The target is a DUF3783 domain-containing protein from Gemmiger. Its site consists of a short strand, the loops on either side, and neighbouring helical surfaces. All structures and effects described here come from computational prediction, not measurement, and real binding may differ.

Target sequence: MKAHIVREPRCVLLWRVGADTPGYDALQRIARANKVQLRCVADGDLGALVGDLCAGRPAPDCAPLLAVPDTPALILSGMRHDNGELSAFLDTLKTAGFAVPVRCMVTPTNKSWTLAQLLMELAREHEAVTGKAEP

Starting minibinder, 71 residues: MARVFLVSKRAFRIFEEFMRRLREDEGFPFRMLITDYDVYFRVEVFFEGSSEKEERFRSFLNEIIRYFKNQ

Predicted structure:
């Protein structure tokens, strides 16, 4: 089979989400059922472009010389919001007991950001919604 | 070999001084591609010397990483 260029790969980047996350087995099963690739990302991926990570393209190893966000996040690519596909996927996950504090769709704008840039923006938005006063 | 560093705006001057010393004092041949991402710089480093020199270069880069980790 020749390589196919998909405009937006069907995948979810997993930041601070792995086998020790409650509901991870359900996440794996539901992603497989929906033909969604799960890609665990780590500190070494922080300098890579979001679009490249979603496509599984190689990127140079990264050494972050700054503080990195620690809040678990899902970065979702390739599922349509306007036809309910994305909502159905997330609802299925929630019913199966999997949820994380932060979720973000890949867009034409943010696919060109580095993973670090996206995560920092999501962490700022999350802090604004939940407030630092939690305790 | 390519290697990427994410450097805060505040720490960038110190990082640049380390890299300048590697080029000027230690004689390592390398290039940097620096991109401004608002709250930090993304620095991609391309070493342009022999494999033997590259091992020494990486050793110095690891010391730089340790310096920033201990801040």
């Amino acid at each position: 089979m020749k390589a196919h260029i998909v405009r937006e790969p069907r995948c979810v980047l997993l930041w601070r989400v792995g086998a020790d996350t409650p509901g991870y087995d359900a996440l794996q099963r539901i992603a497989r059922a929906n033909k969604v690739q799960l890609r665990c990302v780590a500190d070494g991926d922080l300098g890579a472009l979001v679009g490249d990570l979603c496509a599984g393209r190689p990127a140079p190893d990264c050494a972050p010389l700054l503080a990195v966000p620690d809040t678990p996040a899902l970065i979702l690519s390739g599922m349509r919001h306007d036809n309910g596909e994305l909502s159905a996927f997330l609802d299925t996950l929630k019913t199966a007991g999997f949820a994380v504090p932060v979720r973000c769709m890949v867009t034409p704008t943010n696919k060109s950001w580095t993973l670090a840039q996206l995560l920092m923006e999501l962490a700022r938005e999350h802090e604004a919604v939940t407030g630092k006063a939690e305790p | 070999m390519a290697r990427v560093f994410l450097v805060s705006k505040r720490a960038f001057r110190i990082f640049e001084e380390f890299m300048r010393r590697l080029r000027e004092d230690e004689g390592f041949p390398f290039r940097m591609l620096i991109t401004d991402y608002d709250v930090y710089f993304r620095v991609e480093v391309f070493f342009e010397g022999s494999s033997e020199k590259e091992e020494r270069f990486r050793s110095f880069l690891n010391e730089i990483i340790r310096y920033f980790k201990n801040q």

The binder's first strand pairs with the target through backbone hydrogen bonds, from binder V4 to target D61 and A63, and from binder L6 to target A63 and L65. Hydrophobic side chains gather around this pairing, while a binder loop carrying Y37 and Y40 meets the target between T114 and M120. This design is the current lead at the outset.

Trial 1 combines the binder swaps V4F, V7D, I65V and F68W. On the first strand, V4 rests against target P60 and C62, and V7 grazes target L65 and L66. In the second helix, I65 meets target A63 and F68 meets target L65. According to the model, the set likely diminishes binding greatly. No reliable complex emerges, perhaps because of added bulk or a charge placed beside leucines.

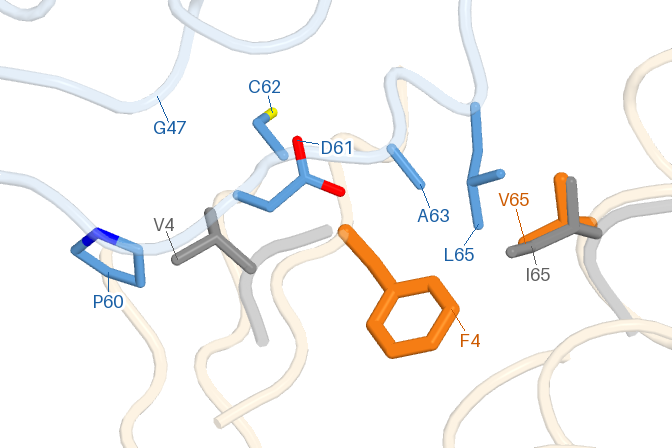
V4F and I65V overlaid on the earlier design's pose, with old side chains gray, new ones orange, and target residues, including P60, C62 and A63, blue. Throughout, dashed lines are the polar contacts of just the one model drawn; the text follows the consensus of the predictions, so the two can differ.

Trial 2 makes V4L, F15E, Y40T and R42S. Binder V4 contacts target P60 and C62, and first-helix F15 covers target L65. Y40 lies on target L66, A116 and M120 and hydrogen-bonds to T114 and the Q117 backbone, while third-strand R42 bonds to the target G47 backbone. Against the current lead, the variant ranks far lower for predicted binding. Its placement is uncertain, plausibly because aromatic packing and hydrogen bonds are removed together.

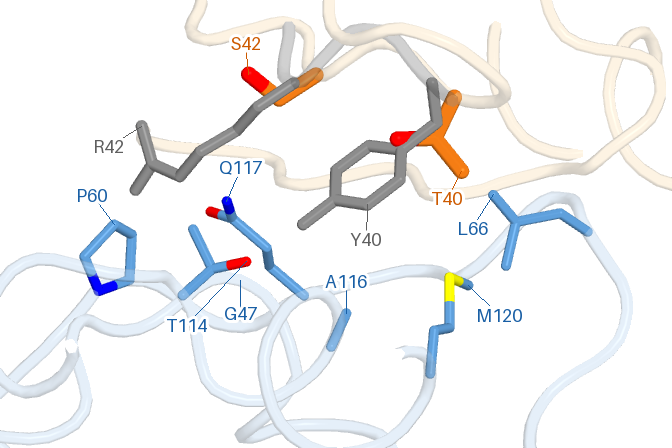
Y40T and R42S overlaid on the earlier design's pose, near target G47, L66, T114 and M120.

Trial 3 pairs L6I with F68K. Binder L6 sits among target L46, C62, P64 and L66, and F68 leans on target L65. Introduced into this binder, the pair is a major predicted setback for binding. No dependable pose results. Lysine is presumably a poor partner for target L65, although its effect is not isolated.

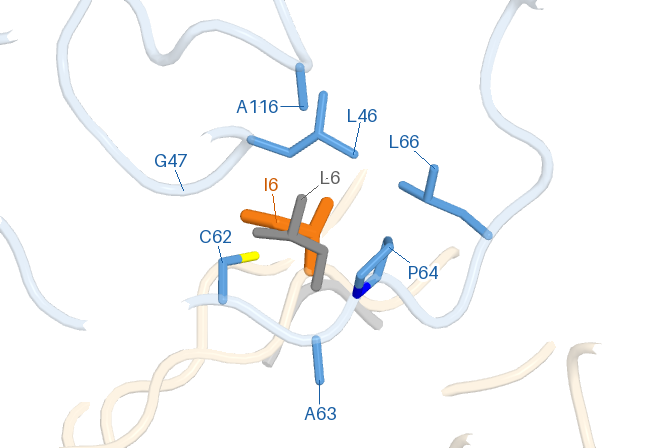
L6I among target L46, C62, P64 and L66.

Trial 4 alters the first strand with V4S, F5L, L6I and V7A. Binder V4 touches target P60 and C62, F5 spans target A63 and L65, L6 occupies the patch around target L46, and V7 skims target L65 and L66. With these installed, the design is expected to prove an inferior binder. The strand stays paired and gains contacts around target L65, but binder S4 loses the packing on target P60 and the backbone bond to D61. A looser hold at that end may outweigh the gains.

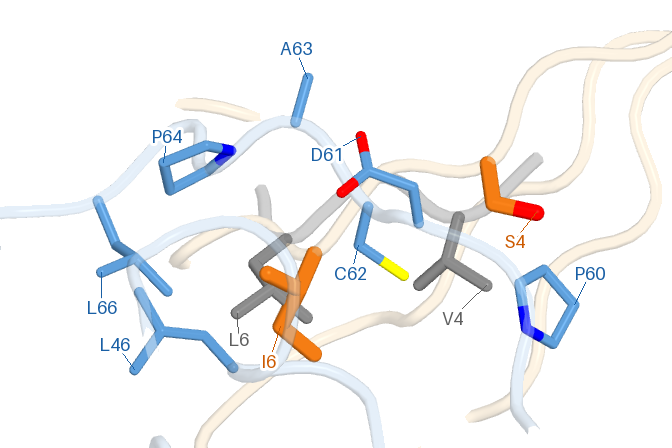
L6I and V4S beside target L46, P60, D61 and C62.

Trial 5 introduces F5I and E44Y. Binder F5 lies across target A63 and L65, whereas E44, on the third strand, only brushes target P60. The variant is predicted to lose much of its affinity. The model cannot place it with confidence, so contacts cannot show whether the lost ring or the added one is responsible.

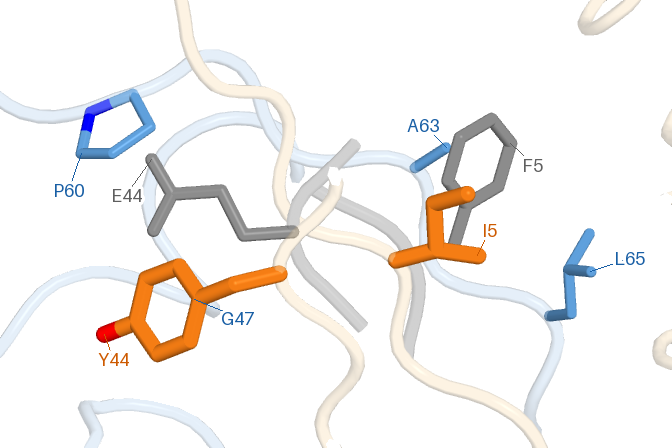
F5I and E44Y with target G47, P60, A63 and L65.

Trial 6 tests F5L with V39D. Binder F5 contacts target A63 and L65, and loop residue V39 just reaches target M120. From what the model says, the pair likely weakens binding. Binder D39 forms a salt bridge with target R124, but L5 retains only the contact with target L65. The new charge pair may not make up for the broader coverage of the ring.

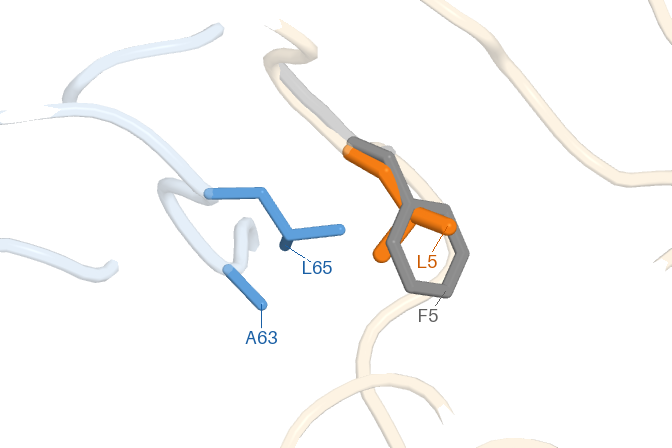
F5L beside target A63 and L65.

Trial 7 makes R3E and Y37H. First-strand R3 has marginal contact with target D61, and loop residue Y37 rests on target T114. Compared with the current lead, the variant ranks lower for modelled binding. Binder E3 finds no lasting partner, and H37 merely grazes target T114 and Q117. The strand gains contacts at target G47 and L65 but loses others at P60, D61 and P64. Repulsion between binder E3 and target D61 may contribute.

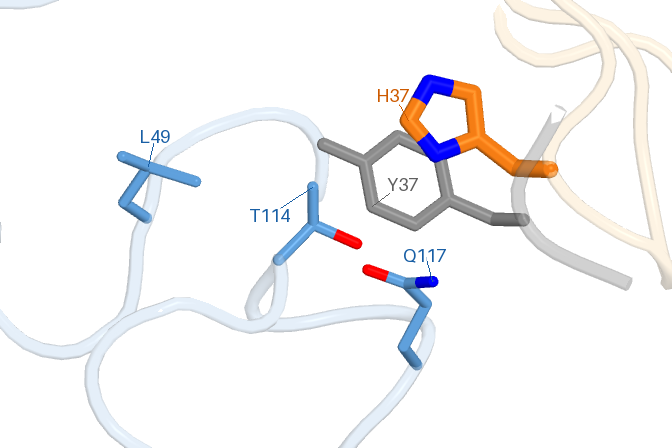
Y37H near target L49, T114 and Q117.

Trial 8 is the single swap R3P, replacing the arginine that lightly touches target D61. In this binder, it is a computed setback for binding. P3 makes no persistent contact, and the strand's contacts shift as in trial 7, with binder V4 releasing target P60 and D61. Proline lacks an amide hydrogen and restricts the backbone, so it probably frays this end of the pairing.

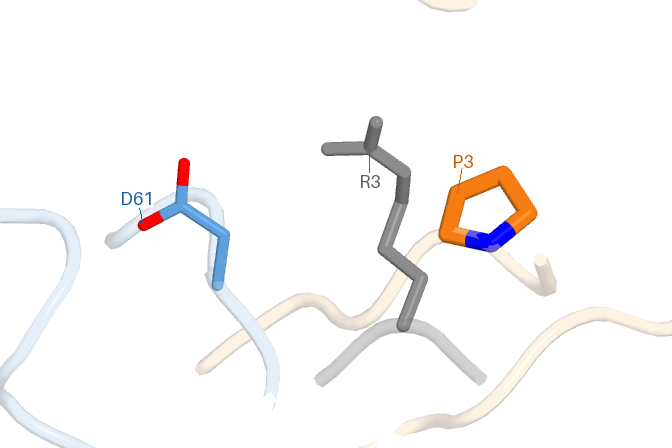
R3P beside target D61.

Trial 9 combines L6I, S8E, Y40W and F68A. Binder L6 nestles by target L46 and C62, and loop residue S8 skims target L65 and L66. Y40 covers target L66, A116 and M120, and F68 meets target L65. Carrying all four, the design is expected to be a far inferior binder. No convincing pose is found. Crowding by tryptophan, the new charge and lost packing from alanine are all possible causes.

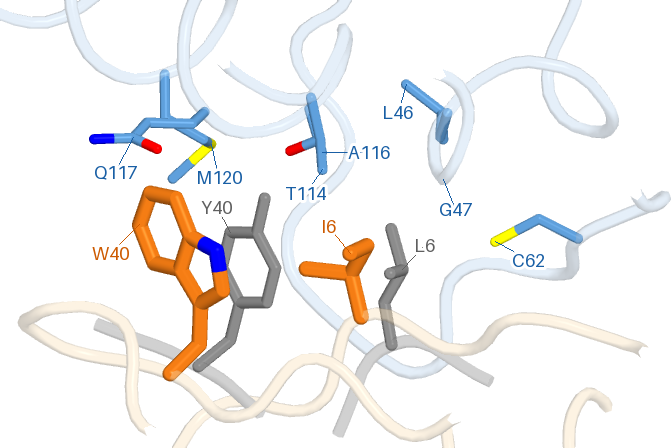
L6I and Y40W with target L46, C62, T114 and M120.

Trial 10 introduces R3K, K9R, Y37R and F68I. Binder R3 brushes target D61, first-helix K9 has no regular partner, Y37 touches target T114, and F68 touches target L65. The variant suffers a large loss of predicted affinity. Its position on the target is unresolved. Removing two interface rings at once may be costly, but no single swap can be blamed.

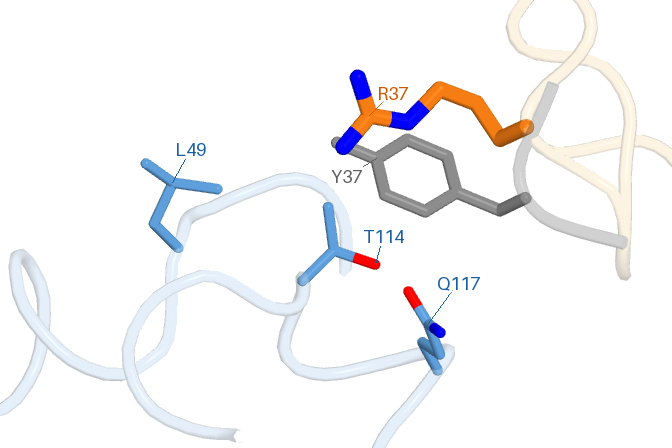
Y37R near target L49, T114 and Q117.

Trial 11 pairs R3K with V39R. Binder R3 and V39 make only glancing contact with target D61 and M120, respectively. The model indicates that the pair likely enhances binding, and both swaps pass into the current lead. Binder K3 forms a salt bridge with target D61 and A2 settles on target P60, although L6 loses target P64 and Y40 loses target A116. Because binder R39 lies near the like charge of target R124, the salt bridge is the more plausible benefit, but neither swap is tested alone.

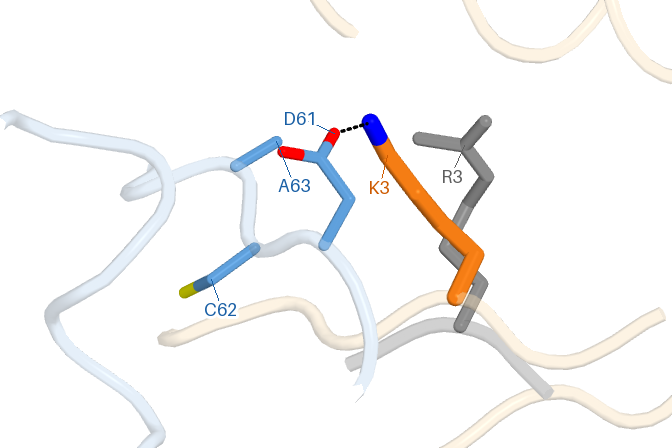
R3K with target D61, C62 and A63.

Trial 12 is the single swap V4I, at the strand position resting on target P60 and C62. Benchmarked against the current lead, the variant ranks higher for predicted binding and replaces it. Binder I4 keeps valine's packing and backbone bonds and also reaches target G47, while L6 regains target P64. Isoleucine preserves the β-branching that suits a strand, and its extra carbon probably fills spare room.

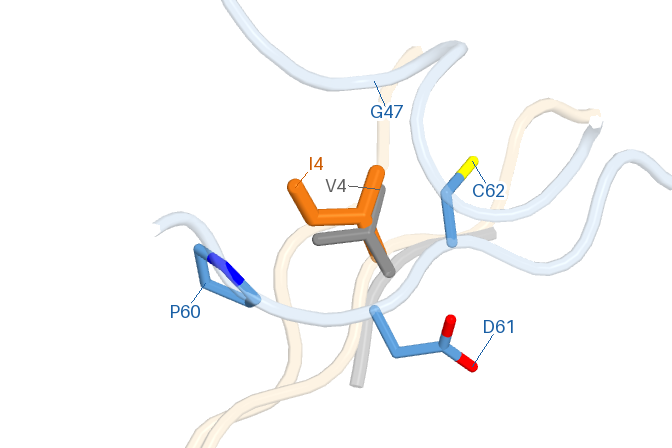
V4I among target G47, P60, D61 and C62.

Trial 13 makes A2I, E17R, Y40F and K69R. Binder A2 touches target P60, and Y40 now lies on target L66 and M120 and hydrogen-bonds to T114. The binder's helical E17 and K69 have no stable target contact. Together the swaps are a predicted improvement for binding, and all four are carried forward. Binder I2 stays on target P60, while R17 and R69 remain unengaged. F40 gives up the hydrogen bond but packs against target A116 and Q117 as well as L66 and M120. Without its hydroxyl, the ring may seat better on this largely nonpolar surface, although the other swaps could share the credit.

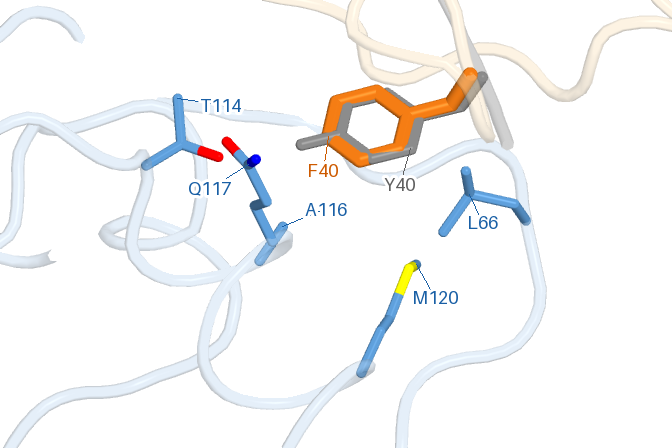
Y40F with target L66, T114, A116, Q117 and M120.

Trial 14 tests L6I with F68I. Binder L6 contacts target L46, C62, P64 and L66, and F68 contacts target L65. With both installed, the design is expected to be a roughly equivalent binder, and the current lead is retained. Binder I6 trades target P64 for G47 and A116, I68 still meets target L65, and V7 and S8 gain contacts along target L65 and L66. Preserved hydrophobic packing probably explains the tolerance. Both swaps appeared in earlier losing sets, where their companions or the older background may have mattered more.

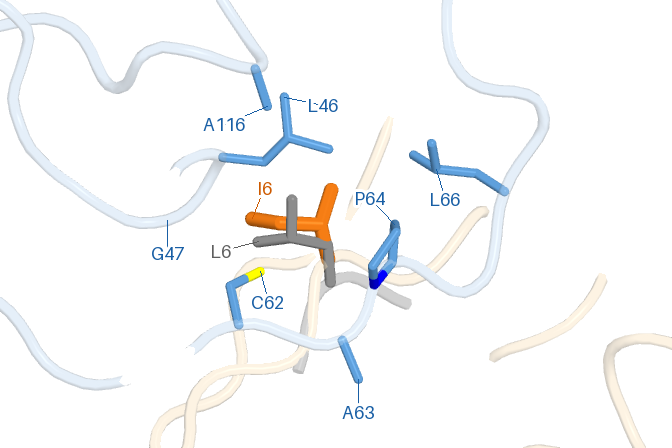
L6I with target L46, G47, P64, L66 and A116.

Trial 15 introduces L6F and S8T. Binder L6 sits among target L46, C62, P64 and L66, and S8 scarcely reaches target L65 and L66. The variant's computed affinity falls sharply. It has no trustworthy pose, and one reasonable inference is that a phenyl ring is too large for the space leucine occupies.

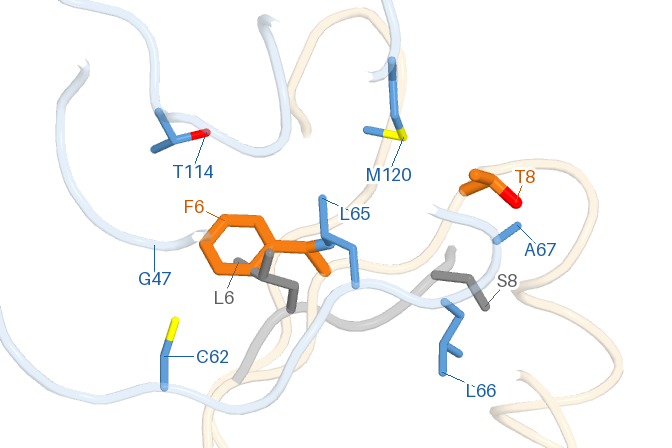
L6F and S8T near target G47, C62, L65 and L66.

Trial 16 combines I4T, L6F, Y37R and F40M. Binder I4 contacts target G47, P60 and C62, and L6 fills the adjoining patch. Y37 now rests on target T114 and Q117, and F40 on target L66, A116, Q117 and M120. By the model's account, the set likely diminishes binding severely. No well-defined complex remains. This again fits crowding at binder position 6, though the other swaps each alter a packing residue too.

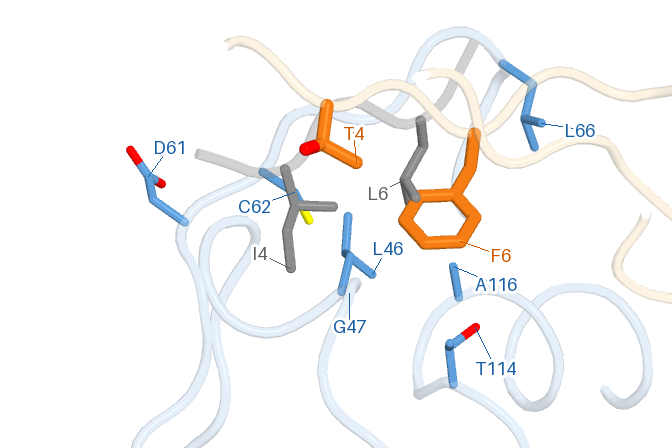
L6F and I4T near target L46, G47, C62 and L66.

The best design overall comes from trial 13 and carries A2I, R3K, V4I, E17R, V39R, Y40F and K69R. Its predicted binding is far better than that of the start, and its interface is modelled with confidence.

Final sequence: MIKIFLVSKRAFRIFERFMRRLREDEGFPFRMLITDYDRFFRVEVFFEGSSEKEERFRSFLNEIIRYFRNQ

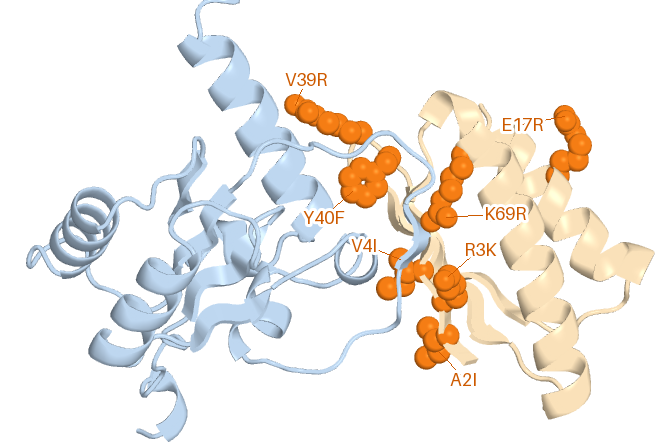
The whole final complex, with the target pale blue, the binder pale orange, and side chains that differ from the start shown as orange spheres.

The predictions favour a binder strand that pairs with the target backbone from D61 to L65. Along that strand they prefer a nonpolar residue at position 2 against target P60, lysine at 3 beside target D61, and isoleucine at 4, the only gain traced to a single swap. Phenylalanine at binder position 5 covers target A63 and L65, and leucine or isoleucine at 6 suits the patch formed by target L46, C62 and L66. Beyond the strand, the favoured designs keep hydrophobic residues at binder positions 15, 65 and 68 over target A63 and L65, arginine at 42 by the target G47 backbone, and aromatic rings at 37 and 40, with no hydroxyl required at 40.

The predictions disfavour proline at binder position 3. Less certainly, since these swaps came in groups, they also argue against an acid at 3, small polar residues at 4, removing the ring at 5, adding one at 6, and placing charges against target L65 and L66.